# Fitting a nanobody to a Macrococcus DUF3846 protein

How can a nanobody cover a surface where greasy side chains lie among polar and charged ones? It must shield the first kind from water without leaving the second short of partners. The target here is a DUF3846 domain-containing protein from Macrococcus. None of these binders has been made or assayed, so every structure and outcome is a prediction.

Target: MMNKVIKIVNGNFDVMEMPKNREEKSKFIHDSINDTLGFNYFPNNIDLIVSDNWIANANNDPDAMFTVVLDTKTDTEYIFYGNGLIAGLDFEEGDTVPLTDKQLKYIEDNFIIKLINRFQLLIKMNI

Starting nanobody: QVQLQESGGGLVQPGGSLRLSCAASGTTSGMKDMGWYRQAPGKERELVASIIFGGLLLYAESVEGRFTISRDNVKNTLYLQMNSLKPEDTAMYYCRDQLTDSWGQGTQVTVSS

In silico complex, binder last:
């Protein structure tokens, strides 16, 4: 499998192939998220793409579950509702690109990805 | 320094409704992280409803479907609409600014026939 990205659905994640063709890539990303895109940046040119509307979508779902993505090396953490896509970032072009083997190894070694319910979220936020 | 003032408590029969208000003054950040808490006699204070991340609404399981938290950022006021009230909802209700850890003085809600 070449041109690797990580798709997150309900706290489970799979390595997938992202098309390099610009139009096919755009469709792949939008189909993966199925909403307008929000971008959340990790160090090492790693990008997390989620719904830009995830808060409103979660408020409309009484059974909402939330995904936590934590880089334990830098303590960078994002919490979101719905699908996620982890990909590389071409910093100079501002473009979504496949993960390098080095980035995949870094994610494998340092990232925690888990699914929590709203009560677990309350505990986590210490509120 | 944030100052919070609750109102709208009172005595109500089971099945009734009340609307609590919390007026915020002093330093306001747009009321992004706010919550309603309650404490019944002899019990620990518990979260009832919260707004976090500037808009995500969270509810205690015991009030889900019956209570609605909302805010008016123009009036700097937090609300709790309480419907289908039960005797178990009897408590002192507190407004909290969760960012600054500031609390109001509370308003009493009593649900009794």
């Amino acid at each position: 499998m070449m041109n690797k990205v990580i798709k997150i659905v309900n706290g489970n994640f799979d390595v997938m192939e992202m098309p390099k063709n610009r139009e096919e890539k755009s469709k792949f990303i939008h189909d993966s998220i199925n909403d307008t895109l929000g971008f959340n940046y990790f160090p090492n040119n790693i990008d997390l793409i989620v719904s830009d509307n995830w808060i409103a979508n979660a408020n409309n779902d009484p059974d909402a579950m939330f995904t936590v993505v934590l880089d334990t090396k830098t303590d960078t953490e994002y919490i979101f509702y719905g699908n996620g896509l982890i990909a590389g970032l071409d910093f100079e072009e501002g473009d979504t690109v496949p993960l390098t083997d080095k980035q995949l190894k870094y994610i494998e070694d340092n990232f925690i990805i888990k699914l929590i319910n709203r009560f677990q979220l309350l505990i986590k936020m210490n509120i | 320094q944030v100052q919070l003032q609750e109102s709208g408590g009172g005595l109500v029969q089971p099945g009734g409704s009340l609307r609590l208000s919390c007026a915020a003054s002093g330093t306001t950040s747009g009321m992004k992280d706010m919550g309603w808490y309650r404490q019944a006699p002899g019990k620990e204070r518990e979260l009832v409803a919260s707004i976090i991340f500037g808009g995500l609404l969270l509810y205690a399981e015991s009030v889900e479907g019956r209570f609605t938290i909302s805010r008016d950022n123009v009036k700097n006021t937090l609300y709790l609409q309480m419907n289908s009230l039960k005797p178990e909802d009897t408590a002192m209700y507190y407004c909290r600014d969760q960012l600054t850890d500031s609390w109001g003085q509370g308003t009493q809600v009593t649900v009794s026939s």

Numbering runs sequentially along each chain, without an antibody scheme. Every swap is in the binder, and each design is compared with the parent, the best design so far.

## 1. L56→Y

The binder's L56, in CDR2, rests against target F66. What happens with an aromatic ring here?

Result: The design scores far below the parent, and no reliable binding pose is predicted. Tyrosine may be too bulky or rigid for the space.

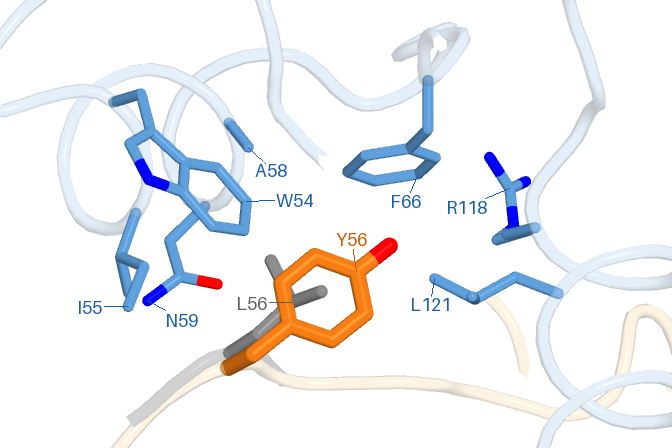
L56→Y overlaid on the parent's pose, with the old side chain gray, the new one orange, and target residues including W54, I55 and F66 blue. The close-ups each come from a single predicted structure, whose polar contacts are dashed; the discussion ignores those that don't recur across predictions.

## 2. L56→V

How does the smaller valine fare against target F66?

Result: It too scores far below the parent, with no dependable pose. Valine is shorter and branches next to the backbone, so hydrophobicity alone seems insufficient.

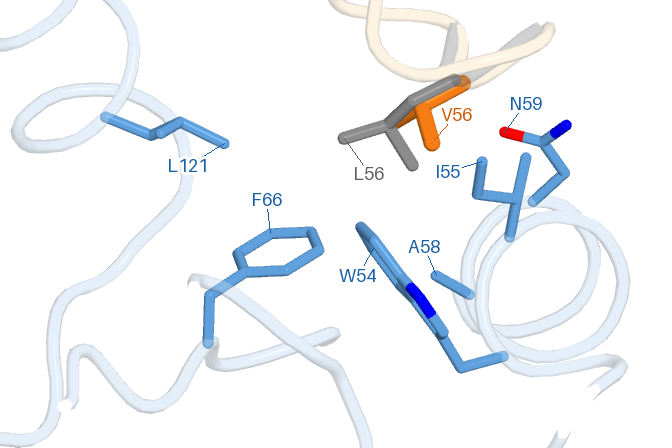
L56→V overlaid on the parent's pose, near target W54, I55 and F66.

## 3. G55→R + Y59→F

In CDR2, the backbone of G55 hydrogen-bonds to target N59, while the binder's Y59 grazes target F119. What follows from adding a positive charge and removing a hydroxyl?

Result: The pair scores far below the parent, and its placement is uncertain. Either swap, or both, could be responsible.

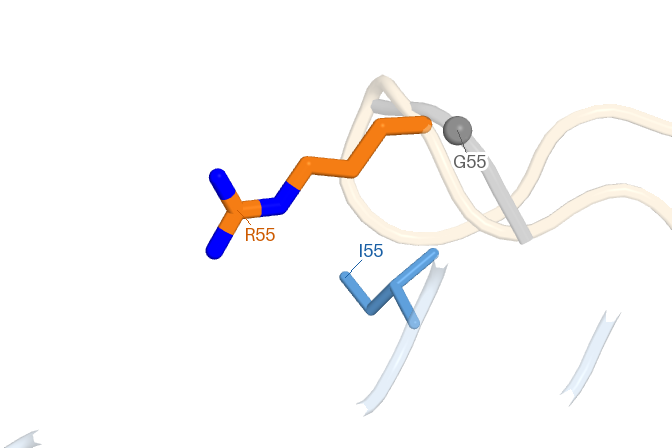
G55→R beside target I55.

## 4. R96→K

R96, in CDR3, only brushes I127, the last residue of the target chain. Does the form of its positive charge matter?

Result: Lysine scores above the parent and is carried forward. It makes no consistent contact with the target, so the contacts do not explain the gain.

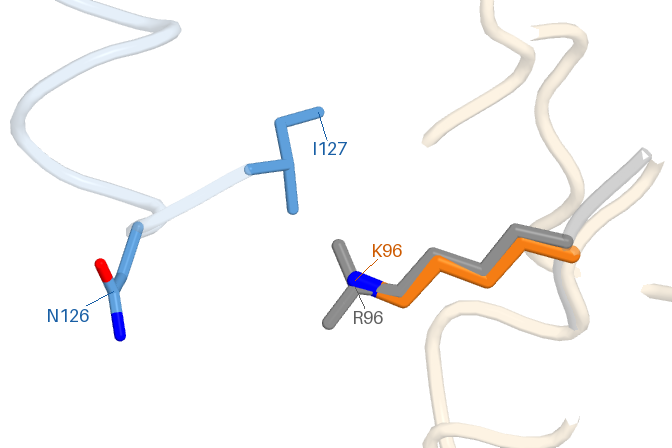
R96→K near target N126 and I127.

## 5. F53→V + L56→E

In CDR2, F53 lies against target W54, I79, L121 and M125, and L56 against target F66. What if one shrinks and the other becomes acidic?

Result: This design scores far below the parent, without a trustworthy pose. Lost ring packing and a charge in greasy surroundings are both plausible causes, but they cannot be separated here.

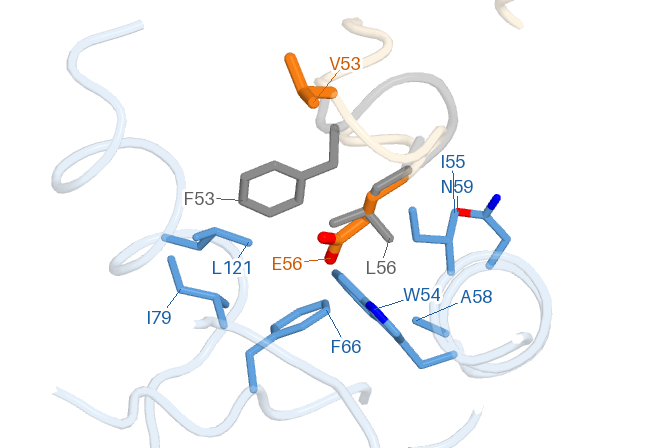
F53→V + L56→E overlaid on the parent's pose, near target W54, F66 and I79.

## 6. L56→F

How does a ring without a hydroxyl compare with leucine against target F66?

Result: Phenylalanine scores far below the parent, and the binder cannot be placed with confidence. Shape, more than tyrosine's hydroxyl, therefore looks like the obstacle.

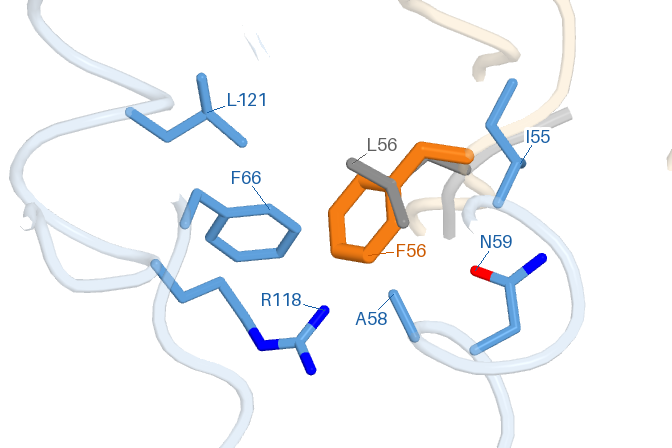
L56→F near target I55, F66 and L121.

## 7. Y59→W

The binder's Y59 makes only glancing contact with target R118 and F119. What does a larger ring system do?

Result: The design scores above the parent and replaces it. W59 packs against both residues, probably because its broad indole suits an arginine and a neighboring ring. Binder L47, I52 and L56 also pick up target N126, M125 and W54 respectively, while binder F53 loses target L121.

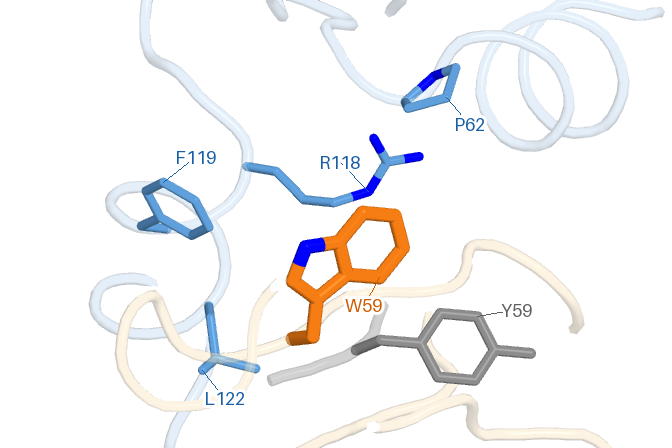
Y59→W near target R118 and F119.

## 8. L58→E

L58, in CDR2, nestles against target R118, L121 and L122. How does an acid fare among an arginine and leucines?

Result: Glutamate scores far below the parent and yields no credible pose. Any attraction to the arginine is probably outweighed by losing hydrophobic packing against the leucines.

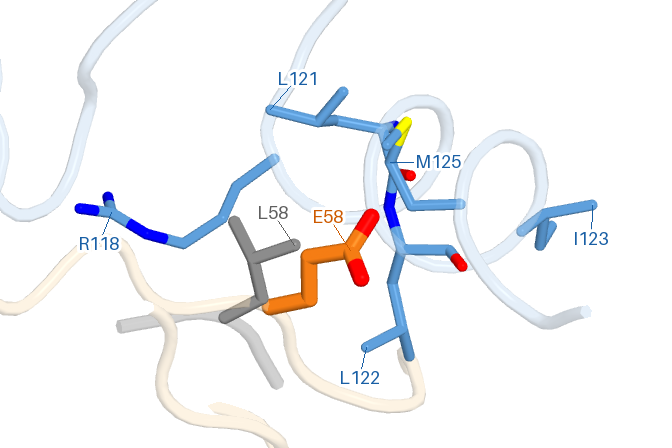
L58→E overlaid on the parent's pose, near target R118, L121 and L122.

## 9. W59→D

The binder's W59 covers target R118 and F119. What happens with an acid at this position?

Result: The design scores about level with the parent, which stays. D59 forms a salt bridge with target R118. Binder Y37 and L47 reach target I127, while the extra contacts L47, I52 and L56 gained in design 7 disappear. Charge pairing apparently can stand in for ring packing here.

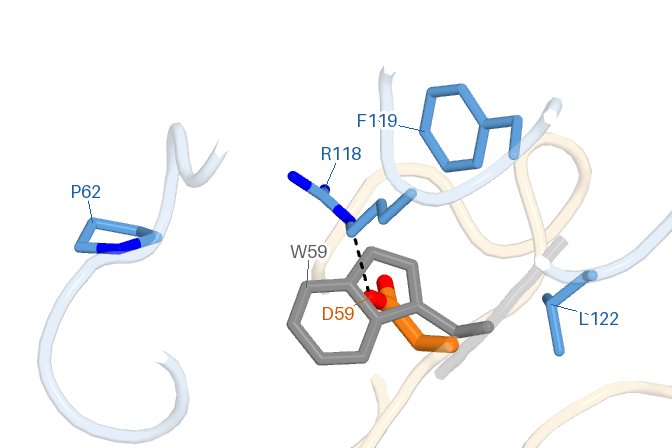
W59→D near target R118 and F119.

## 10. L58→S

What if the leucine against target R118, L121 and L122 becomes small, polar and uncharged?

Result: Serine scores far below the parent, with no convincing pose. Taken with glutamate, this suggests that the position needs nonpolar bulk.

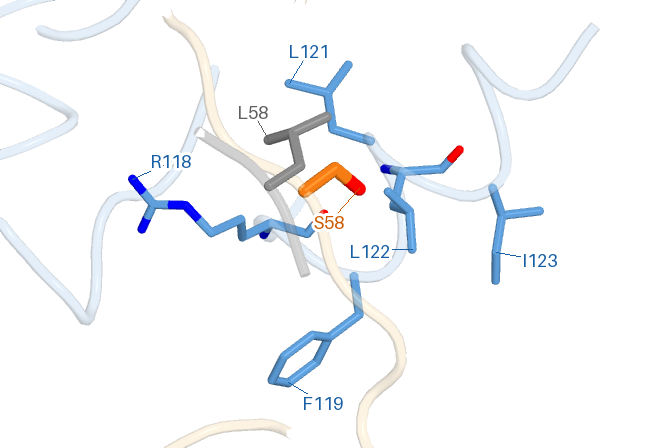
L58→S overlaid on the parent's pose, near target R118, L121 and L122.

## 11. F53→V

The binder's F53 now contacts target W54, I79 and M125. What does valine do on its own?

Result: It scores far below the parent. The pose shifts and V53 keeps no steady hold on the target, probably for lack of reach. This swap could account for design 5, leaving the effect of L56→E unknown.

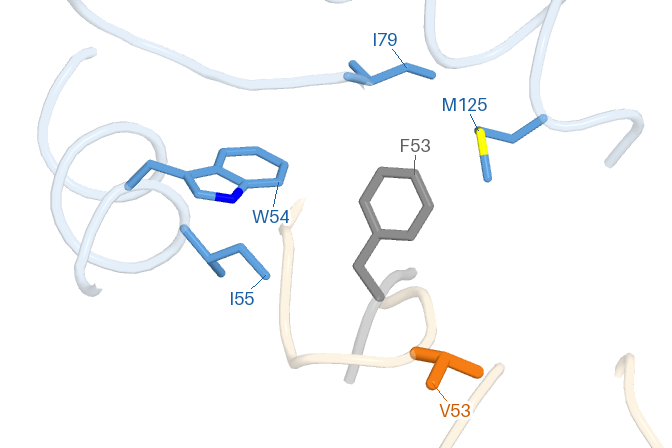
F53→V near target W54, I79 and M125.

## 12. F53→Y

What if the ring facing target W54, I79 and M125 gains a hydroxyl?

Result: Tyrosine scores roughly even with the parent, which is kept. Y53 packs only against target W54, suggesting that this ring-to-ring contact matters most.

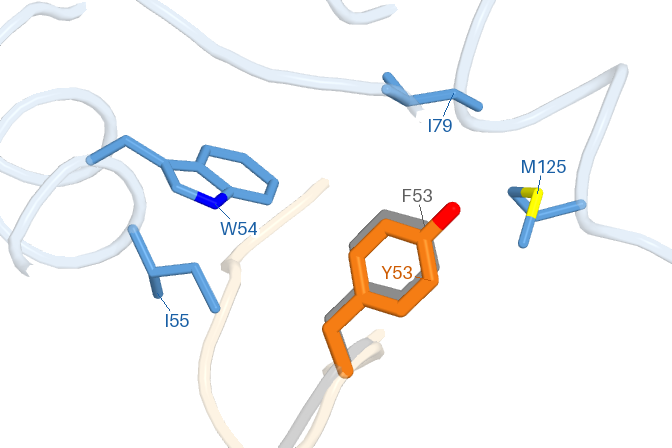
F53→Y near target W54, I79 and M125.

## 13. L56→F + L57→Y

L56 now touches target W54, I55 and F66. Its CDR2 neighbor L57 lies against target N59, and its backbone hydrogen-bonds to target N59 and R118. How do adjacent rings fare?

Result: They score far below the parent, and the pose is unresolved. L56→F did the same alone in design 6, so L57→Y cannot be judged.

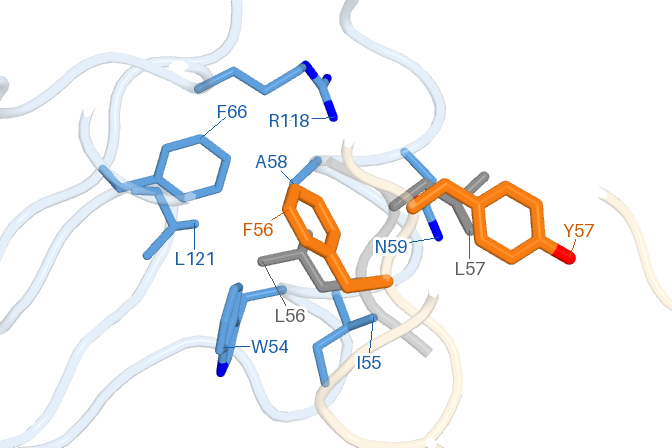
L56→F + L57→Y near target W54, N59, F66 and R118.

## 14. S50→A + G55→D

In CDR2, S50 skims target L122, and the backbone of G55 bonds to target N59. What comes of dropping a hydroxyl and adding an acid?

Result: The pair scores above the parent, and both swaps are carried forward. D55 keeps the backbone bond. A50 and binder I52 pack against target I127, whose backbone now hydrogen-bonds to binder Y37 and K96, while binder L47 loses target N126. A snugger seat for the target's chain end may explain the gain, though neither swap can be credited alone.

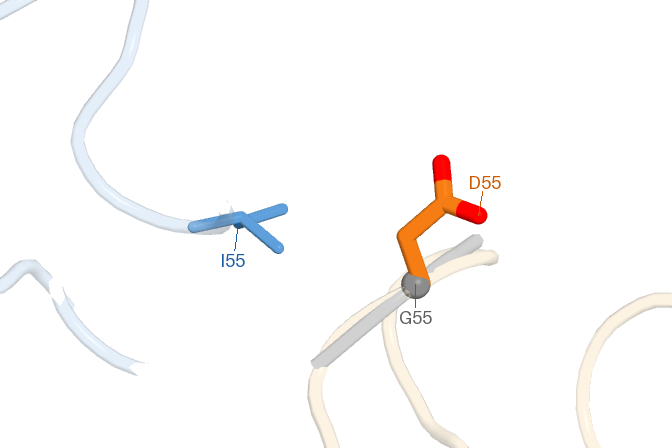
G55→D beside target I55.

## 15. W59→Y

The binder's W59 still lies against target R118 and F119. How does the original tyrosine do in this newer setting?

Result: The reversion scores far below the parent. Y59 merely grazes target R118, and binder A50, I52 and L56 lose target I127, M125 and W54 respectively. Binder E64 gains a salt bridge to target R118, evidently too little compensation. Tyrosine seems to offer neither tryptophan's coverage nor aspartate's charge.

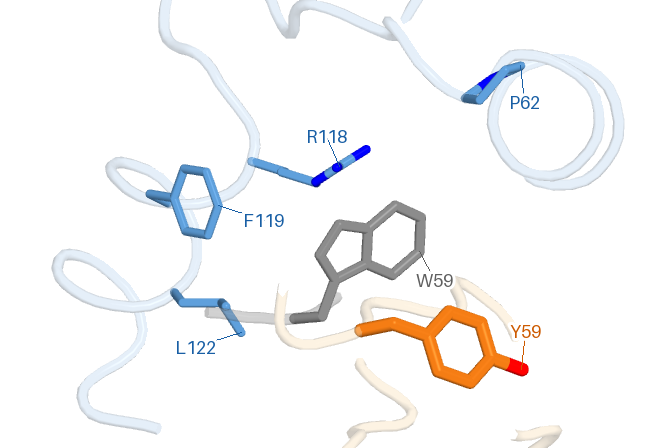
W59→Y near target R118 and F119.

## 16. L56→W

What does the largest side chain do where leucine meets target W54, I55 and F66?

Result: Tryptophan scores far below the parent, with no reliable pose. As with the other rings, the likely cause is a poor fit in a space shaped for leucine.

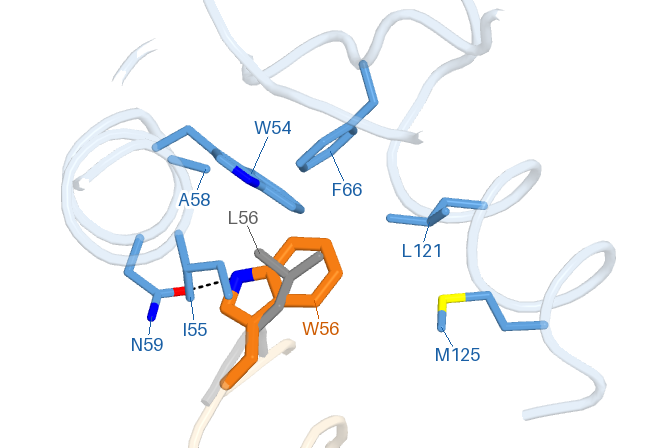
L56→W overlaid on the parent's pose, near target W54, I55 and F66.

## What the target wants

The best overall is design 14, carrying S50→A + G55→D + Y59→W + R96→K. It scores far above the starting nanobody, and its interface is predicted with confidence.

Final sequence: QVQLQESGGGLVQPGGSLRLSCAASGTTSGMKDMGWYRQAPGKERELVAAIIFGDLLLWAESVEGRFTISRDNVKNTLYLQMNSLKPEDTAMYYCKDQLTDSWGQGTQVTVSS

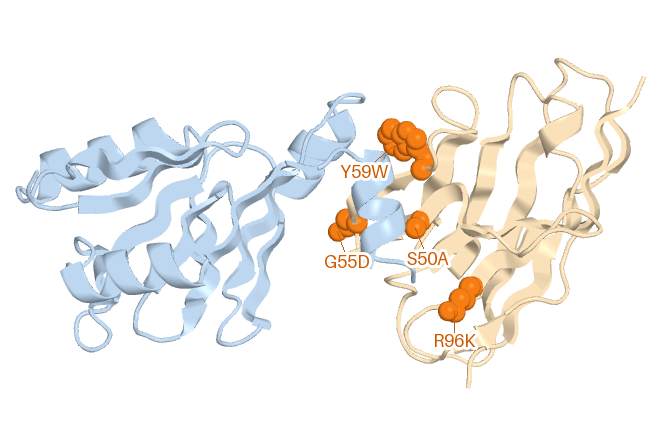
The whole final complex, with the target pale blue, the binder pale orange, and side chains that differ from the start as orange spheres.

The predictions favor an interface carried by CDR2. They call for leucine at binder position 56, against target W54, I55 and F66, and at 58, against target L121 and L122. Position 53 needs an aromatic ring facing target W54, with phenylalanine and tyrosine about equal. Position 59 does best engaging target R118, through tryptophan's packing or, comparably in the one setting tried, aspartate's charge.

Around this core, the modelled backbones of binder residues 55 and 57 bond to target N59, and binder Y37, A50, I52, K96 and Q98 gather around target I127. Lysine is preferred to arginine at 96, and A50 with D55 is supported only as a pair.

The predictions argue against rings or valine at binder position 56, polar or acidic side chains at 58, valine at 53, and a return to tyrosine at 59.